The target was a bacterial EVE domain-containing protein.

Target sequence: MPTTWLCKTEPDDYSYDDLARDGKTVWDGVNNPAANINIRAMKPGDHALIYHTGNEKRIAGLARVVSAPYEDPKHPGLNGKGEIARPVVDLEPVRPAKKDLTLADIKADPRFEIDGFELVRLARLSVMPVPPEAWKLIKAGAGL

Starting nanobody (VHH), numbered sequentially along the chain: EVQLVESGGGLVQAGGSLRLSCVASGIDIDYDLMAWYRQPPGNERDWVATIASKITGYADSVKGRFTVSRDNAKNTLYLQMNSLEPEDTATYYCWDPAREIWGQGTLVTVSS

Computed backbone of the complex, before any changes:
């Protein structure tokens, strides 16, 4: 059963429409250690929810992880534990969101008070796991 | 039975045009993200074009020559291929990434 991840992006820098237009992208530029732990745990076949930050604050669409984690060519190297210091993965687009599911909608809905779903609490975490219960709600709410 | 069925392939001279069709049955592809891929002889499948709602995207090798479109009433995806080159010779597939379904492919051969 694939794991679902949520990946934040500023849409003025790189949007879900840009991903669809490119057909595939390297998800890079992540410099947070907690987010990098999550990227190192990704596997081919996993779901990647693309979340637009800034003024949109919404689930923009669904992508799929299509590579194992690898060294960012712009920041190669391993950390002191022998792990990839700046891991990246390849993503391909799957489906844009058909309905608006915003951060405000998620905050207002007590069904999203789920252990391990940290979108509301951890504003600065740009890559996070999405527990299966949260994934089910997001899939329905965003029309995925 | 859920199927994607491509048609419209054939033999064409360099500089010519073809329009490929991909008819979906057993599913409704209205507003879905859909893609065209191609597999040159002896090579891997390469991404060609994507269409999603109001967005289209193209591989660099086909930009300006190929146009992806769809007719939701006919549940059909199209690829208009103009200014064809011998390097465009491949089996062309439509792809539904949400359902992970490939079509059977349609062969395009571009002669010099």
């Amino acid at each position: 059963m694939p794991t679902t991840w949520l990946c934040k992006t500023e849409p003025d820098d790189y949007s879900y429409d840009d991903l669809a237009r490119d057909g595939k992208t390297v998800w890079d530029g992540v410099n947070n250690p907690a987010a990098n732990i999550n990227i190192r745990a990704m596997k081919p076949g996993d779901h990647a929810l693309i979340y637009h930050t800034g003024n949109e604050k919404r689930i923009a669409g669904l992508a799929r992880v299509v590579s194992a984690p690898y060294e960012d060519p712009k920041h190669p190297g391993l950390n002191g534990k022998g792990e990839i210091a700046r891991p990246v993965v390849d993503l391909e687009p799957v489906r844009p969101a058909k309905k608006d599911l915003t951060l405000a909608d998620i905050k207002a809905d007590p069904r999203f008070e789920i252990d391990g779903f940290e979108l509301v609490r951890l504003a600065r975490l740009s890559v996070m796991p999405v527990p299966p219960e949260a994934w089910k709600l997001i899939k329905a709410g965003a029309g995925l | 039975e859920v199927q994607l069925v491509e048609s419209g392939g054939g033999l064409v001279q360099a500089g010519g045009s073809l329009r490929l069709s991909c008819v979906a049955s057993g599913i409704d592809i209205d507003y879905d993200l859909m893609a065209w891929y191609r597999q040159p002889p002896g090579n891997e499948r390469d991404w060609v074009a994507t269409i999603a709602s109001k967005i289209t995207g193209y591989a660099d090798s086909v930009k300006g020559r190929f146009t992806v479109s769809r007719d939701n009433a006919k549940n059909t995806l199209y690829l208009q291929m103009n200014s064809l080159e011998p390097e465009d010779t491949a089996t062309y597939y439509c792809w539904d990434p949400a359902r992970e379904i490939w079509g059977q492919g349609t062969l395009v051969t571009v002669s010099s």

All structures and binding outcomes were computed predictions of the interface, and none was tested by experiment.

The first design made the replacement Asp32Glu in the binder's CDR1, and computed binding went up. Asp32 had formed salt bridges with target Arg95 and Lys98, whereas Glu32 paired only with Arg95. The longer side chain may have presented the same negative charge at a better distance, although the contacts alone did not explain the gain. This design became the parent, the running best on which further replacements were made.

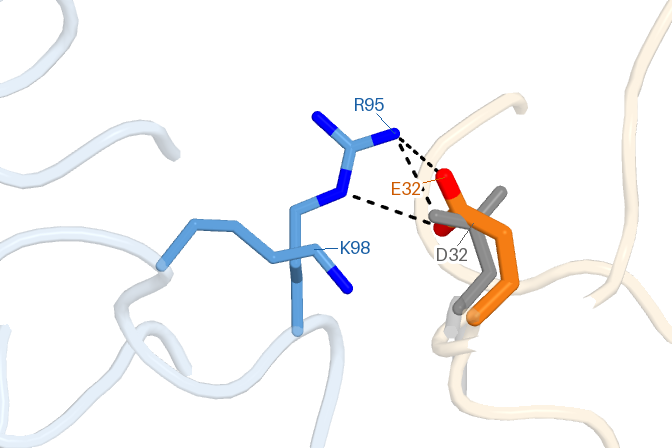
Asp32Glu beside target Arg95 and Lys98, with the old side chain in gray, the new one in orange and target residues in blue. Here and below, any dashes link polar atoms that lie close in one sampled model; the description keeps to bonds found in a majority of the models.

Ala98His, in CDR3, was predicted to be harmful. Ala98 had only grazed target Val94 and Arg95, while histidine packed against both and hydrogen-bonded to the backbone of target Leu144. These additions did not account for the loss, though fitting a bulky polar ring here may have cost more than it returned. The parent kept Ala98.

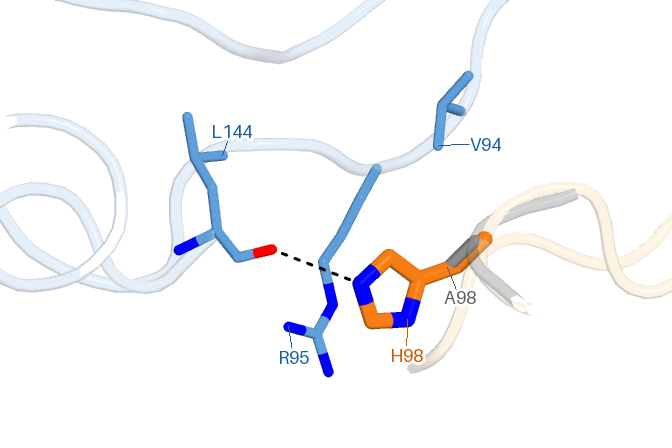
Ala98His with target Val94, Arg95 and Leu144.

With Leu33Ile in CDR1, the modelled interaction became much weaker. Leu33 had rested against target Pro93, Val94 and Pro96, a nonpolar patch suited to an aliphatic side chain. Isoleucine retained those contacts and also reached target Tyr16 and Arg95. Because the two residues are isomers, the cause was probably shape, with branching next to the backbone fitting less well. Leu33 stayed.

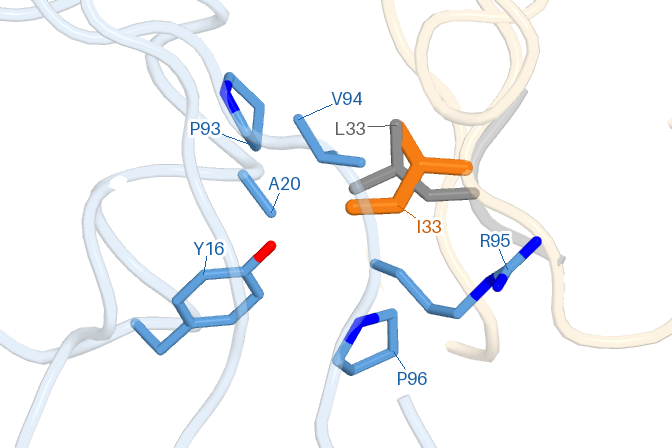
Leu33Ile among target Tyr16, Ala20 and Pro93 to Pro96.

The design carrying Tyr58Arg in CDR2 was predicted to bind far more weakly and was dropped. Tyr58 had made only marginal contact with target Arg21, and the variant could not be placed reliably on the target. Repulsion between the arginines was a possible cause, but there was no dependable structure to support it.

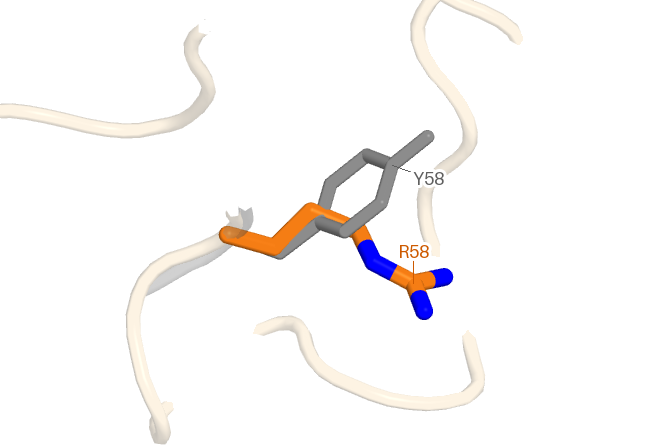
Tyr58Arg, with no target residue near enough to be drawn.

Thr56Ile, also in CDR2, sent computed binding sharply down. Threonine and isoleucine alike only brushed target Arg21, but the binder shifted its position on the target. Exchanging a hydroxyl for a larger nonpolar group may have altered how the loop sat; the local contact offered no explanation. Thr56 was retained.

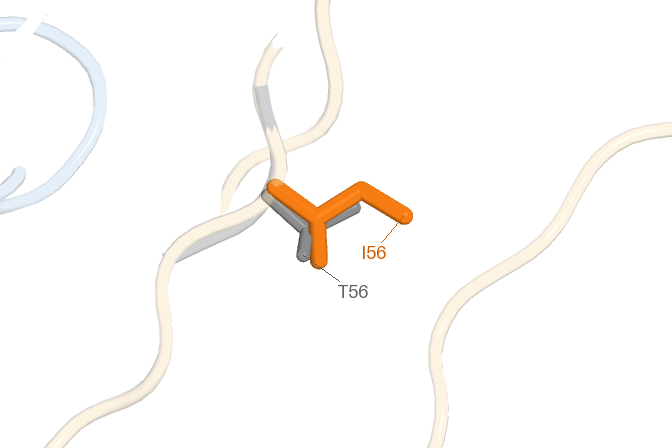
Thr56Ile, with no target residue within drawing range.

Pro97Asn in CDR3 was predicted to be very harmful and was not kept. In the parent, the backbone of Pro97 hydrogen-bonded to target Arg64 while the residue packed against target Val94. The asparagine design had no well-defined binding position. Proline's rigid, nonpolar ring plausibly both suited the valine and held the backbone in place for the hydrogen bond.

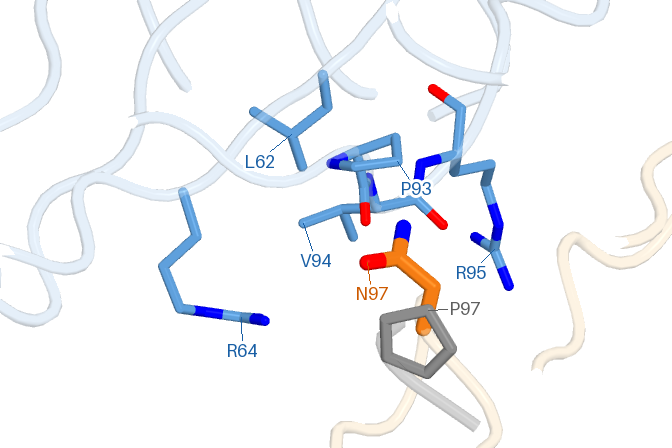
Pro97Asn overlaid on the parent's pose, near target Arg64, Pro93, Val94 and Arg95.

Leu33Phe and Ile55Val were introduced together, and the modelled interaction weakened greatly. Binder Leu33 had lain on the target's proline and valine patch, and Ile55 in CDR2 against target helix residues Asp17, Ala20 and Arg21. No trustworthy complex emerged for the variant. An aromatic ring may have been too bulky at position 33, but the two effects were not separated, and the parent stood.

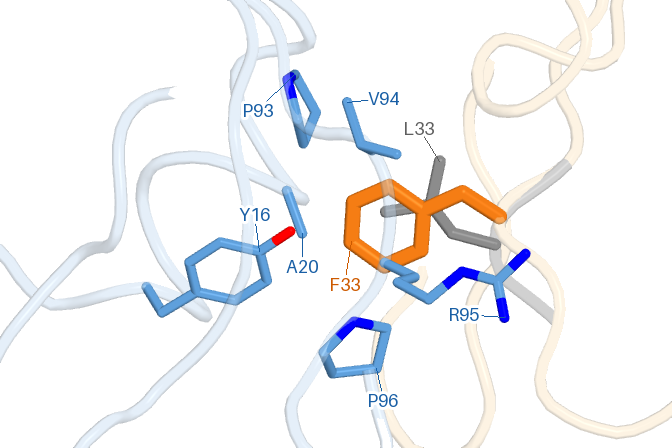
Leu33Phe with target Tyr16, Ala20 and Pro93 to Pro96.

A design combining Leu33Val with Pro97Met was predicted to bind much more weakly. Both original residues had packed against target Val94, and Pro97 had also supplied the backbone hydrogen bond to target Arg64. The variant's placement was uncertain. A shorter side chain at 33, a more flexible backbone at 97, or both could have loosened this region. Neither replacement was adopted.

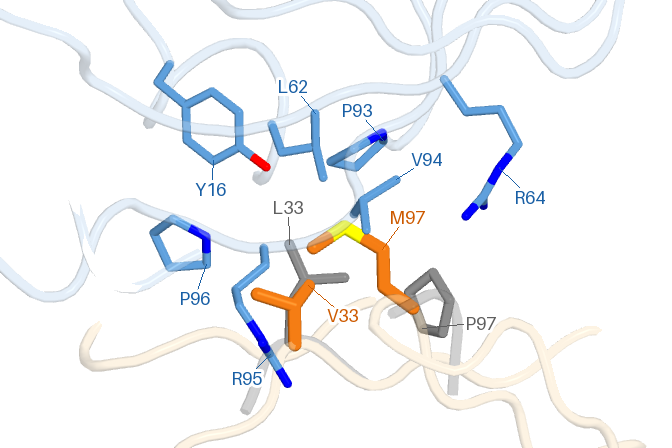
Leu33Val and Pro97Met superimposed on the parent's pose, with target Tyr16, Arg64 and Pro93 to Pro96.

When Thr50Phe was paired with Gly57Trp in CDR2, computed binding fell steeply. Thr50 had lightly touched target Ala20 and Gly23, and Gly57 had just reached target Arg21. The variant found no convincing arrangement on the target, perhaps because there was too little room for both aromatic rings beside the helix. The pair was discarded.

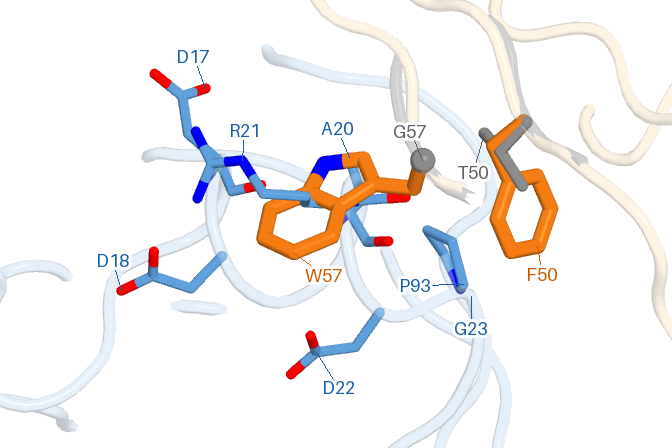
Thr50Phe and Gly57Trp laid over the parent's pose, near target Asp17 and Ala20 to Gly23.

Leu33Met together with Gly57Ala was predicted to be strongly harmful. The parent's Leu33 had packed against target Pro93, Val94 and Pro96, with Gly57 at the fringe of target Arg21, but the variant's contacts could not be assigned with confidence. Methionine may have matched the patch poorly, or position 57 may have needed glycine's backbone freedom. The parent was unchanged.

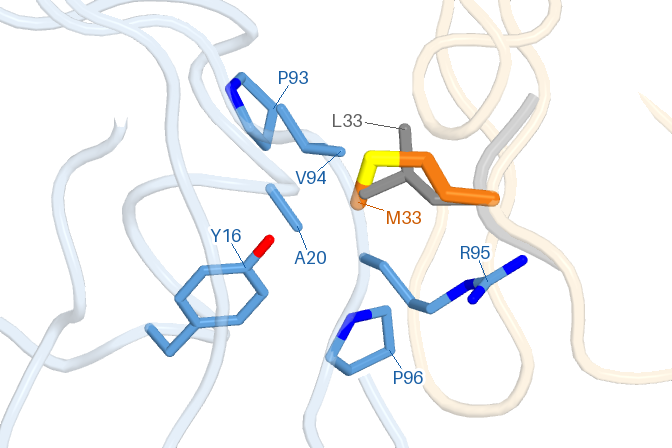
Leu33Met placed on the parent's pose, with target Tyr16, Ala20 and Pro93 to Pro96.

Ala52Tyr and Ile55Val were combined in CDR2, and the modelled interaction got stronger. Ala52 had made no lasting contact with the target. Tyr52 packed against target Tyr16, Ala20 and Pro96 and hydrogen-bonded to target Asp17, spanning the gap between helix and strand. Val55 kept isoleucine's contacts with target Asp17 and Arg21 but not Ala20, and binder Leu33 lost its contact with Pro96. Tyrosine's ring and hydroxyl appeared well suited to this partly nonpolar, partly acidic site, although neither replacement was tested alone. Both were carried forward with Glu32 as the new parent.

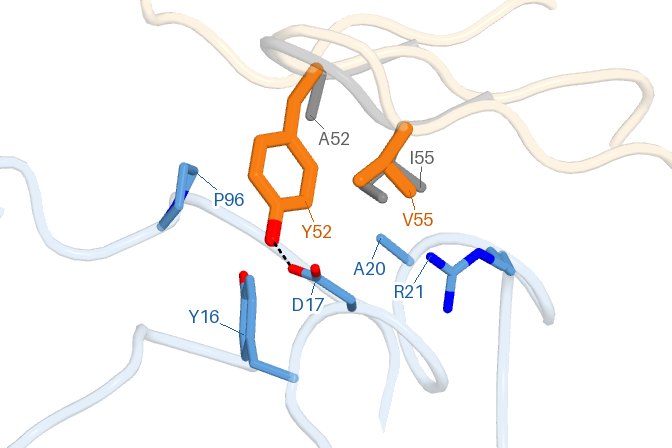
Ala52Tyr and Ile55Val with target Tyr16, Asp17, Ala20, Arg21 and Pro96.

Tyr52His with Pro97Val lowered computed binding greatly, and the design was set aside. It altered both the tyrosine that bonded to target Asp17 and the proline whose backbone bonded to target Arg64. No reliable binding geometry was obtained, so the loss could have arisen from the smaller ring at 52, the freer backbone at 97, or both.

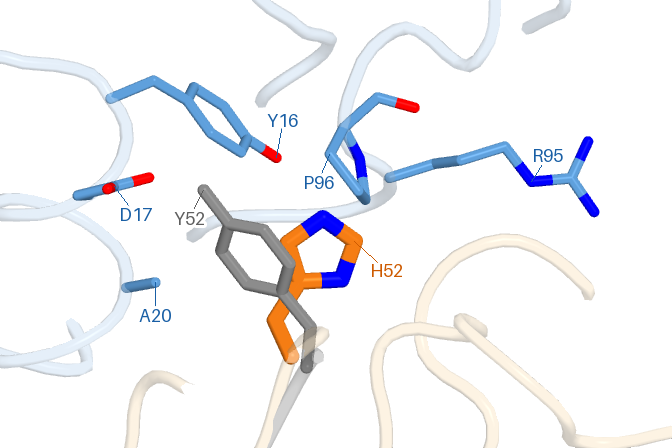
Tyr52His overlaid on the parent's pose, with target Tyr16, Asp17, Ala20, Arg95 and Pro96.

On its own, Tyr52Ile was predicted to be very harmful. Isoleucine still touched target Pro96 but lost the packing against target Tyr16 and Ala20 and the hydrogen bond to Asp17. This isolated the value of Tyr52, which was kept, and suggested that hydrophobicity was insufficient without tyrosine's reach and polar tip.

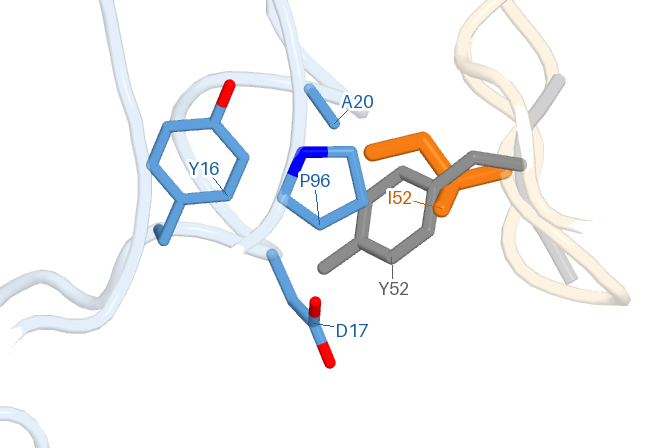
Tyr52Ile with target Tyr16, Asp17, Ala20 and Pro96.

The design with Tyr52Trp and the CDR3 replacement Arg99His was predicted to bind more weakly. Trp52 packed only against target Pro96. Binder Arg99 had sat close to the like-charged target Arg95, which His99 merely skimmed. Elsewhere, binder Tyr31 gained a backbone hydrogen bond to target Lys98, and binder Leu33 regained target Pro96. These gains and any relief of repulsion apparently failed to offset the loss of tyrosine's contacts with the helix, and the parent remained.

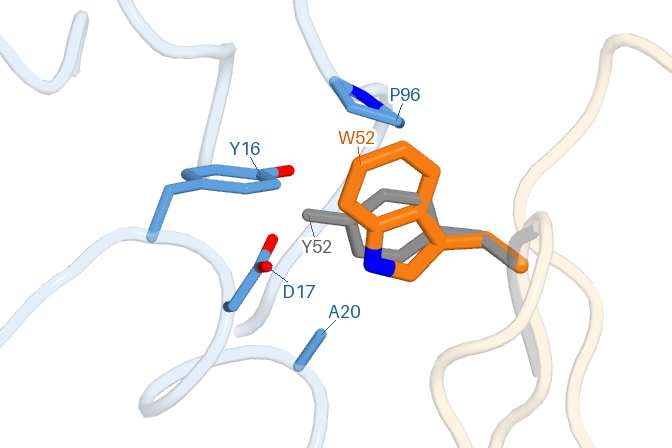
Tyr52Trp beside target Tyr16, Asp17, Ala20 and Pro96.

Pairing Tyr52Ile with Arg99Ser made the modelled interaction far weaker. Ile52 again reached only target Pro96, while Ser99 removed the positive charge near target Arg95 and formed no stable contact of its own. The outcome resembled that of Tyr52Ile alone, so removing the charge did not compensate for losing tyrosine. Neither replacement was kept.

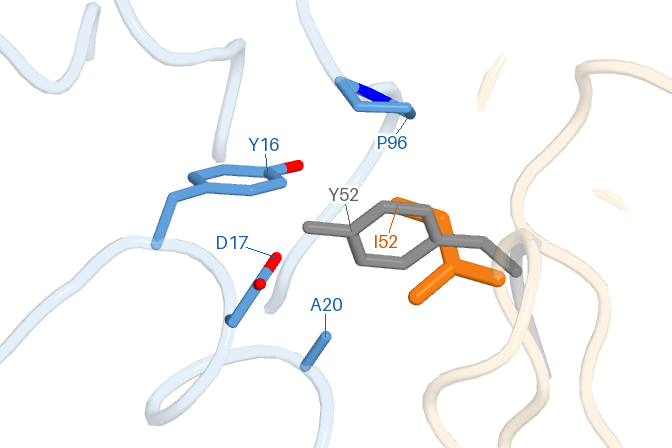
Tyr52Ile in the paired design, with target Tyr16, Asp17, Ala20 and Pro96.

Leu33Ile was then made in the parent containing Tyr52, and computed binding dropped sharply. Here leucine had packed only against target Pro93, whereas isoleucine also contacted target Tyr16, Val94, Arg95 and Pro96. Binder Tyr52 gained packing against target Asp17, but binder Pro97 lost its contact with Val94. Isoleucine's shape may again have fitted poorly, this time disturbing a neighbor, and Leu33 was retained.

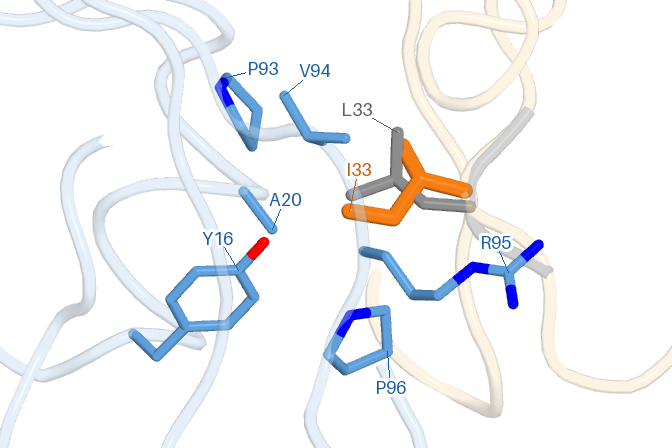
Leu33Ile in the Tyr52 background, with target Tyr16, Ala20 and Pro93 to Pro96.

The best design overall carried Asp32Glu, Ala52Tyr and Ile55Val. It was predicted to bind much more tightly than the starting nanobody, and its interface was modelled with confidence.

Final sequence: EVQLVESGGGLVQAGGSLRLSCVASGIDIDYELMAWYRQPPGNERDWVATIYSKVTGYADSVKGRFTVSRDNAKNTLYLQMNSLEPEDTATYYCWDPAREIWGQGTLVTVSS

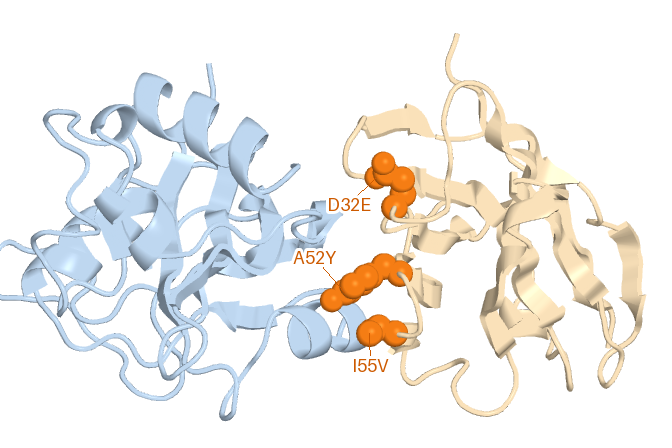
The whole final complex, with the target in pale blue, the binder in pale orange and side chains that differ from the start as orange spheres.

Along the target's helix, the predictions favored tyrosine at binder position 52, where it packed against target Tyr16 and Ala20, reached across to Pro96 and hydrogen-bonded to Asp17. Neither isoleucine nor tryptophan reproduced that combination. Around it, binder Val55 lay against target Asp17 and Arg21, Thr50 against target Ala20, and framework Trp47 against target Arg21 to Gly23.

On the target's strands, the predictions favored leucine at binder position 33 against target Pro93, proline at 97 against target Val94 and Arg64, and a small alanine at 98 against target Arg95. Acidic side chains suited the surrounding positive charges: in the final complex, binder Glu32 formed salt bridges with target Arg95 and Lys98, and binder Glu100 with target Arg64. Binder Arg99 remained near a like charge, but its replacement was never tested alone.

The predictions disfavored isoleucine at binder positions 33, 52 and 56, arginine at 58, asparagine at 97 and histidine at 98, as well as large aromatics at 50 and 57 together. Every design that replaced Leu33, Tyr52 or Pro97 had lower computed binding, even when it gained contacts, so the models favored preserving these particular shapes over simply touching more of the target.